The target was a glutamine amidotransferase type-2 domain-containing protein from bacteria, and the binder was an antibody Fv.

Target sequence: MKEFCGIFGVCGDVEAARRAYLGLYALQHRGQESSGIAASDGSKITVHRGMGLVRSVFATEDPFDRLRGSIAIGHNR

Starting heavy and light chains, each numbered sequentially from its first residue: VH: QVQLVQSGAEVRKPGASVKVSCKASGDFGEDDSISWVRQAPGQGLEWMGSIIPVKDKTAYAQKFQGRVTITADESTSTAYMELSSLRSEDTAIYYCARSHIRDNAFYSWGKGTLVTVSS VL: DIQMTQSPSTLSASIGDRVTITCRASEGILRYVAWYQQKPGKAPKLLIYKASNLQSGAPSRFSGSGSGTDFTLTISSLQPDDFATYYCQQAIVSPFTFGGGTKLEIK

Nothing here was measured in a laboratory: the structures came from computation, and each edit's effect was judged from how favorable a prediction model found the interface.

The first variant carried two light-chain edits: glutamate 27 to leucine in CDR-L1 and serine 94 to alanine in CDR-L3. Together they were expected to leave affinity about unchanged, so the starting design remained the incumbent. Residue 27 sat at the edge of the interface in either form, near target Leu22. Ser94 had hydrogen-bonded to target Glu15 and Arg19 through both side chain and backbone; Ala94 kept only a backbone bond to Arg19. The contacts don't show why so visible a loss cost so little.

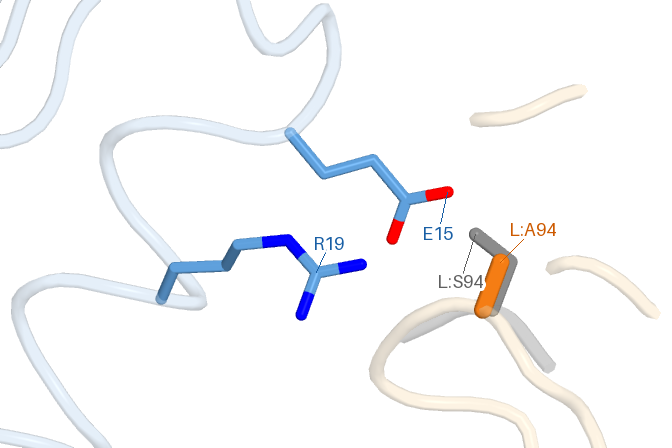
Light-chain serine 94 to alanine, with the old side chain in gray, the new one in orange, and target Glu15 and Arg19 in blue. Dashes in these pictures mark polar contacts in a single prediction; a bond that most other predictions lack is treated as absent in the text.

Next came light-chain leucine 30 to glutamine in CDR-L1 with light-chain lysine 50 to arginine in CDR-L2. This pair, too, was predicted to make little difference to affinity, and the incumbent stood. Leu30 had packed against target Tyr21, Phe58 and Phe64. Gln30 still packed on Tyr21, and its side chain hydrogen-bonded to the backbone of Phe58 and Thr60. Arg50 kept the salt bridge to target Asp62, as its matching positive charge would allow, though it also lay near the like-charged Arg18.

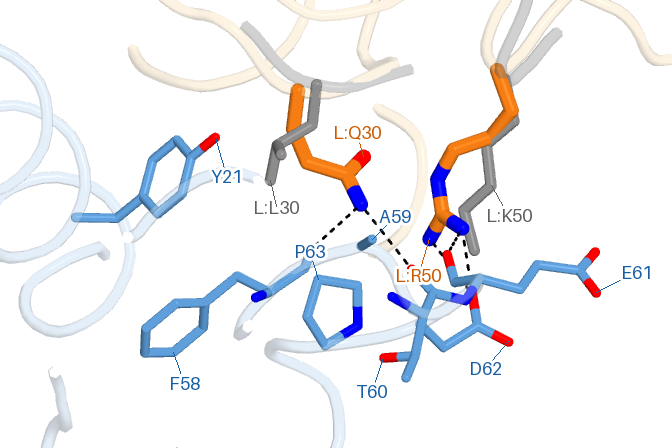
Light-chain leucine 30 to glutamine and lysine 50 to arginine, near target Tyr21, Phe58, Ala59, Thr60, Glu61, Asp62 and Pro63.

The third variant joined heavy-chain lysine 57 to serine, in CDR-H2, with light-chain glycine 28 to aspartate, in CDR-L1. The pair was expected to enhance affinity and became the new incumbent. Lys57 had packed on target Val14, which Ser57 only grazed. Gly28, with no side chain to offer, had made slight contact with target Tyr21, Leu22 and Tyr25. Asp28 formed a salt bridge with target Arg55, hydrogen-bonded to Tyr21 and packed on Tyr25. The new pairing of opposite charges probably helped, but the two edits were never separated, so neither can claim the gain.

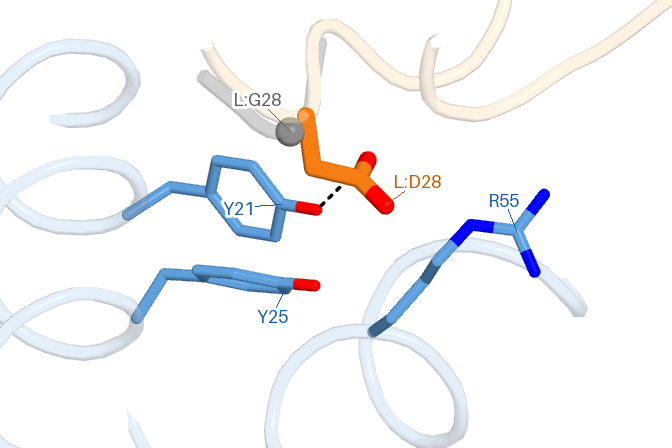
Light-chain glycine 28 to aspartate, near target Tyr21, Tyr25 and Arg55.

Heavy-chain arginine 102 to asparagine, in CDR-H3, was then tried alone. Affinity was predicted to stay about level, and the edit was not carried forward. In the incumbent, Arg102 packed on target Asp65 and its backbone hydrogen-bonded to target Arg18. Asn102 kept both contacts and added a hydrogen bond to target Arg68. The preserved contacts may explain why losing a full positive charge mattered so little.

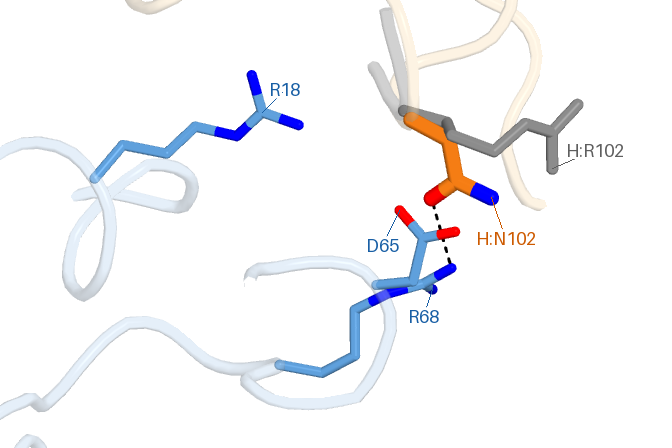
Heavy-chain arginine 102 to asparagine, near target Arg18, Asp65 and Arg68.

In CDR-H2, heavy-chain lysine 55 was changed to arginine. This was expected neither to enhance nor to reduce affinity noticeably, so the incumbent held. Lys55 had only brushed target Val14, while Arg55 came close to target Arg68, a residue of the same charge. One positive side chain had replaced another at a position with no strong contact to lose, which probably accounts for the small effect.

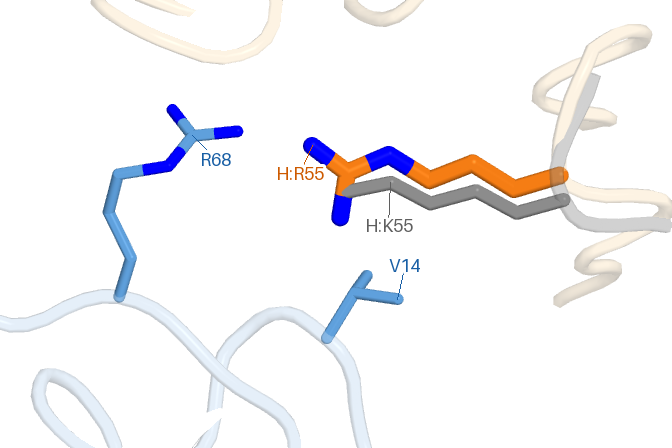
Heavy-chain lysine 55 to arginine, near target Val14 and Arg68.

Two light-chain edits followed: lysine 50 to arginine in CDR-L2, and valine 93 to tyrosine in CDR-L3. The variant was expected to reduce affinity severely and was dropped. Lys50 had bridged to target Asp62, and Val93 had packed among target Glu15, Arg18, Arg19 and Leu22. With both edits in place, the model could not settle on a reliable arrangement, so the new contacts can't be read. Tyrosine is much larger than valine and may not have fitted that crowded spot, but this variant can't separate the two edits.

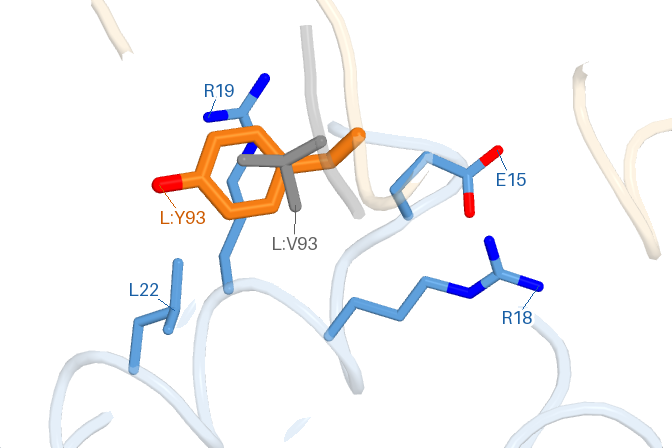
Light-chain valine 93 to tyrosine, near target Glu15, Arg18, Arg19 and Leu22.

Light-chain phenylalanine 96, in CDR-L3, was next changed to tyrosine. This single edit was expected to enhance affinity, and the variant became the incumbent. Phe96 had lain at the margin of target Glu15. Tyr96 packed on Glu15 and hydrogen-bonded to it. The likely reason is polarity: tyrosine keeps the aromatic ring but adds a hydroxyl group that can engage a charged acid.

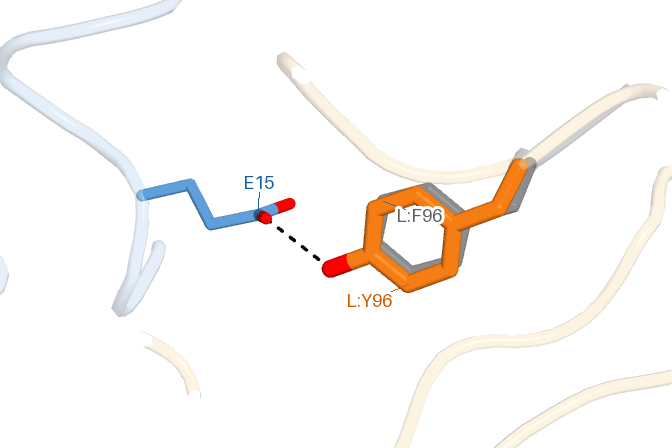
Light-chain phenylalanine 96 to tyrosine, near target Glu15.

Also in CDR-L3, light-chain isoleucine 92 was changed to glutamine. The edit was predicted to enhance affinity and was carried forward. Ile92 had packed on target Arg18, Tyr21 and Leu22, with a backbone hydrogen bond to Arg18. Gln92 gave up its packing on Tyr21 and Leu22, but its side chain now hydrogen-bonded to Arg18, including that residue's backbone, while the binder's own backbone bond remained. A polar side chain probably suited the charged arginine better than a greasy one.

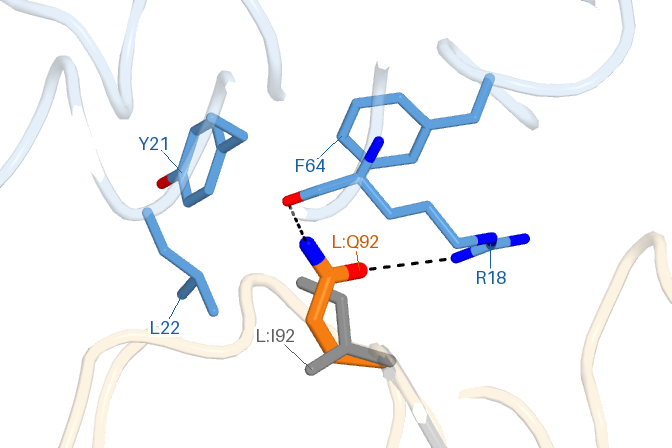
Light-chain isoleucine 92 to glutamine, near target Arg18, Tyr21, Leu22 and Phe64.

The following variant paired heavy-chain asparagine 104 to serine, in CDR-H3, with light-chain tyrosine 32 to arginine, in CDR-L1. Together they were expected to reduce affinity drastically, and the incumbent stayed. Tyr32 had packed on target Arg18 and Phe64. Arg32 gained salt bridges to target Asp62 and Asp65 but lost Phe64 and crowded the like-charged Arg18. Ser104 hydrogen-bonded to Arg18, while the backbone bond from heavy-chain Arg102 to Arg18 disappeared. Charge repulsion at Arg18 may have contributed, though the edits' separate effects are unknown.

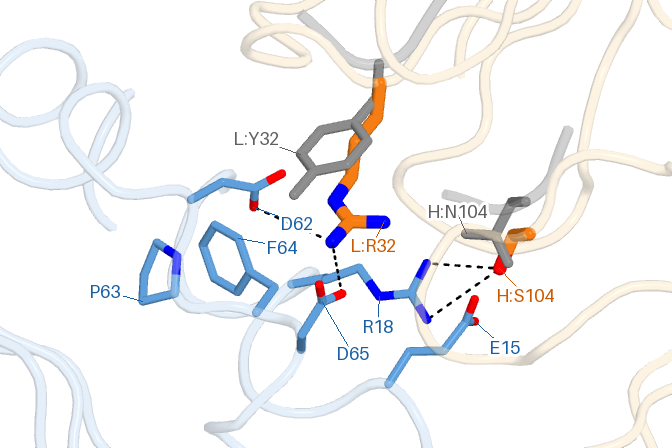
Light-chain tyrosine 32 to arginine and heavy-chain asparagine 104 to serine, near target Glu15, Arg18, Asp62, Pro63, Phe64 and Asp65.

Heavy-chain serine 57, in CDR-H2, was then changed to arginine. It was expected to reduce affinity, and the incumbent was kept. Both side chains packed on target Val14, so the local contacts alone don't explain the drop. One possibility is that the long, charged arginine found no opposite charge there to repay it.

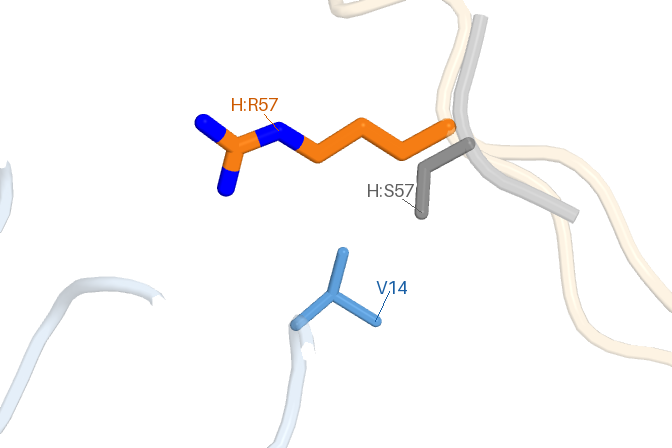
Heavy-chain serine 57 to arginine, near target Val14.

Light-chain valine 93 to serine, in CDR-L3, was tested by itself. Predicted affinity barely moved, and the incumbent was unchanged. Val93 had packed on target Glu15, Arg18 and Arg19; Ser93 gave up that packing for a hydrogen bond to Arg19. For a small polar residue beside charged ones, this looks like a fair exchange.

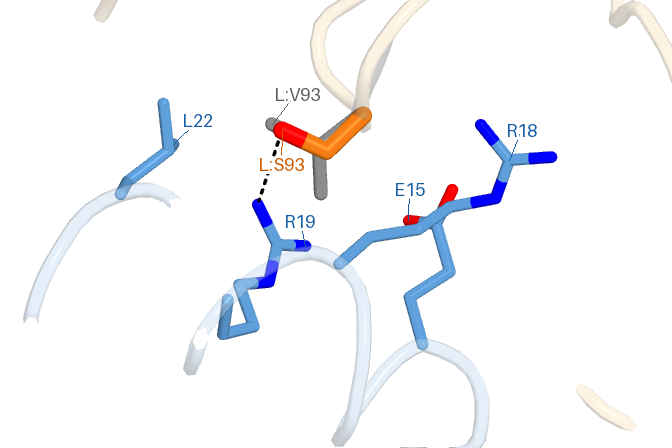
Light-chain valine 93 to serine, near target Glu15, Arg18, Arg19 and Leu22.

One position along, light-chain serine 94 was changed to glutamate. The edit was expected to reduce affinity very strongly and was rejected. Ser94 had hydrogen-bonded to target Glu15 and Arg19 through side chain and backbone alike. No trustworthy placement emerged for Glu94, so its contacts are unknown. A second negative charge beside Glu15 would plausibly be repelled.

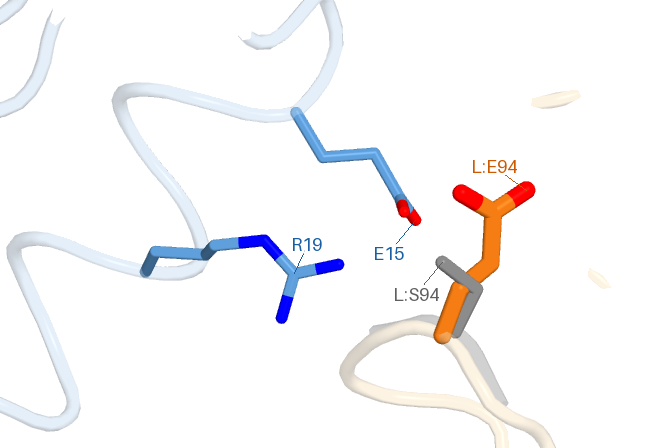
Light-chain serine 94 to glutamate, laid onto the earlier design's pose, near target Glu15 and Arg19.

Heavy-chain lysine 55 to aspartate, in CDR-H2, was combined with light-chain tyrosine 96 to phenylalanine, in CDR-L3. The pair was expected to reduce affinity, leaving the incumbent in place. Asp55 made no lasting contact with the target, whereas Lys55 had sat near the like-charged Arg68. Phe96 lost tyrosine's hydrogen bond to target Glu15. That loss fits the earlier gain from the reverse edit, but the aspartate may also have played a part.

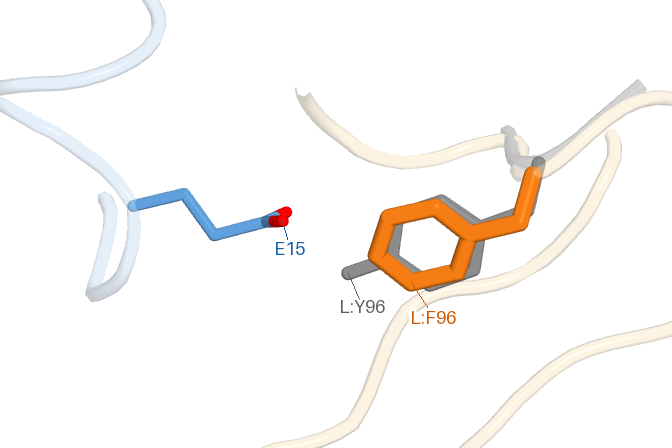
Light-chain tyrosine 96 to phenylalanine, near target Glu15.

Heavy-chain serine 57 was revisited, this time as asparagine. Affinity was predicted to be much the same, and the incumbent stood. Both residues packed on target Val14. Asparagine is uncharged and still fairly small, which may be why it was tolerated.

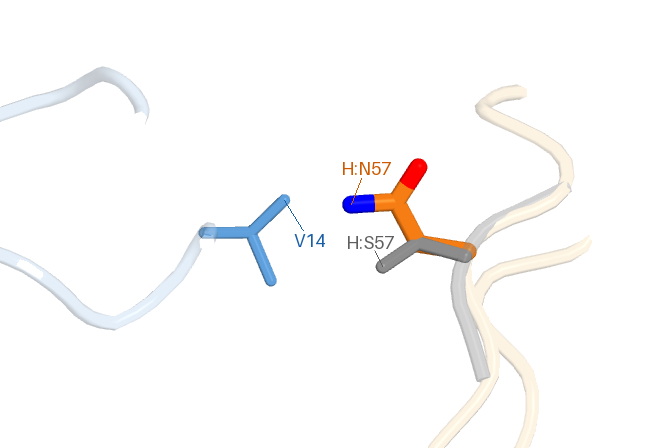
Heavy-chain serine 57 to asparagine, near target Val14.

Another pair joined heavy-chain aspartate 103 to glutamate, in CDR-H3, with light-chain leucine 30 to valine, in CDR-L1. It was expected to reduce affinity and was not kept. Asp103 had only skimmed target Arg18, and Glu103 made no steady contact. Leu30 had packed on target Tyr21, Arg55, Phe58 and Phe64, whereas Val30 reached only Tyr21. The shorter side chain probably filled the pocket less well, though the paired edit leaves some doubt.

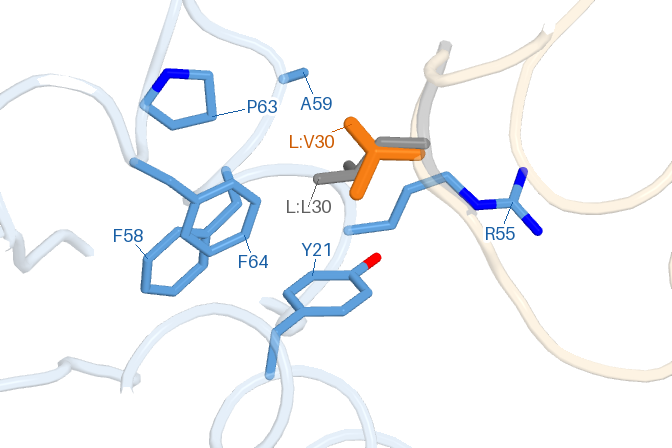
Light-chain leucine 30 to valine, near target Tyr21, Arg55, Phe58, Ala59, Pro63 and Phe64.

The same leucine 30 was then changed to arginine, alone. This was expected to reduce affinity severely, so the incumbent remained. Arg30 still packed on target Tyr21, Phe58 and Phe64, and its side chain hydrogen-bonded to the backbone of Phe58. Elsewhere, however, heavy-chain Arg102 lost its salt bridge to target Asp65. Placing a positive charge among aromatic residues and near target Arg55 was probably unfavorable.

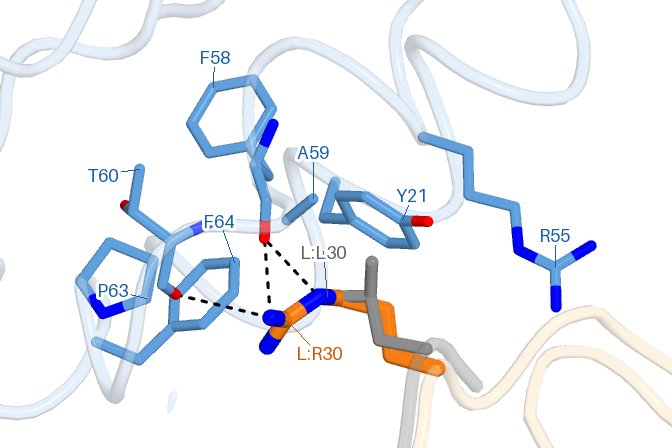
Light-chain leucine 30 to arginine, near target Tyr21, Arg55, Phe58, Ala59, Thr60, Pro63 and Phe64.

Finally, light-chain arginine 31, its neighbor in CDR-L1, was changed to histidine. The edit was expected to have no real effect on affinity, and the incumbent was retained. Arg31 had merely touched target Glu61; the His31 side chain hydrogen-bonded to that residue's backbone. One modest contact at the rim probably changed little overall.

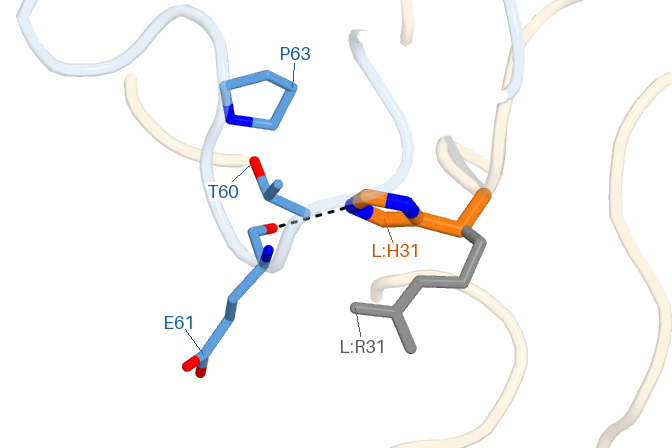
Light-chain arginine 31 to histidine, near target Thr60, Glu61 and Pro63.

The best design therefore carried four edits: heavy-chain lysine 57 to serine, and light-chain glycine 28 to aspartate, phenylalanine 96 to tyrosine and isoleucine 92 to glutamine. Its affinity was predicted to be much higher than the starting design's, with moderate confidence in the modelled interface.

Final heavy and light chains: VH: QVQLVQSGAEVRKPGASVKVSCKASGDFGEDDSISWVRQAPGQGLEWMGSIIPVKDSTAYAQKFQGRVTITADESTSTAYMELSSLRSEDTAIYYCARSHIRDNAFYSWGKGTLVTVSS VL: DIQMTQSPSTLSASIGDRVTITCRASEDILRYVAWYQQKPGKAPKLLIYKASNLQSGAPSRFSGSGSGTDFTLTISSLQPDDFATYYCQQAQVSPYTFGGGTKLEIK

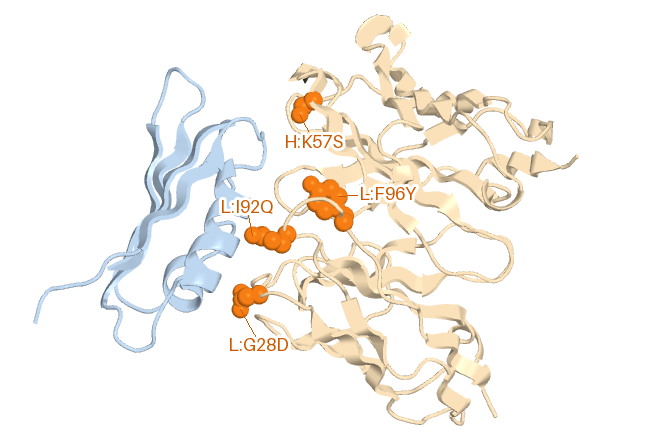
The whole final complex, with the target in pale blue, the binder in pale orange, and the side chains that differ from the start as orange spheres.

Overall, the predictions favored a binder that matched a surface of mixed character. In CDR-L3, they favored polar side chains at light-chain 92 and 96: glutamine for target Arg18 and tyrosine for Glu15. Position 94 tolerated serine or, in a paired variant, alanine, but not glutamate. Position 93 accepted valine or serine; tyrosine there appeared only in a failed pair, so bulk is a suspected hazard.

In CDR-L1, leucine 30 suited the target's Tyr21, Phe58 and Phe64. Arginine there was strongly disfavored, valine looked poorer within a pair, and glutamine passed in an early pair. Aspartate 28 offered a partner for target Arg55, although its benefit was never isolated. Tyrosine 32 is best kept, with the caution that its arginine replacement was tested only beside another edit. In CDR-L2, a positive charge at position 50 faced target Asp62.

On the heavy chain, position 57 favored small, uncharged serine or asparagine over arginine. Arg102 contacted target Asp65, yet asparagine served about as well when tested. Above all, the predictions advised against placing extra positive charge near target Arg18 or Arg55, or negative charge near Glu15, without a clear partner.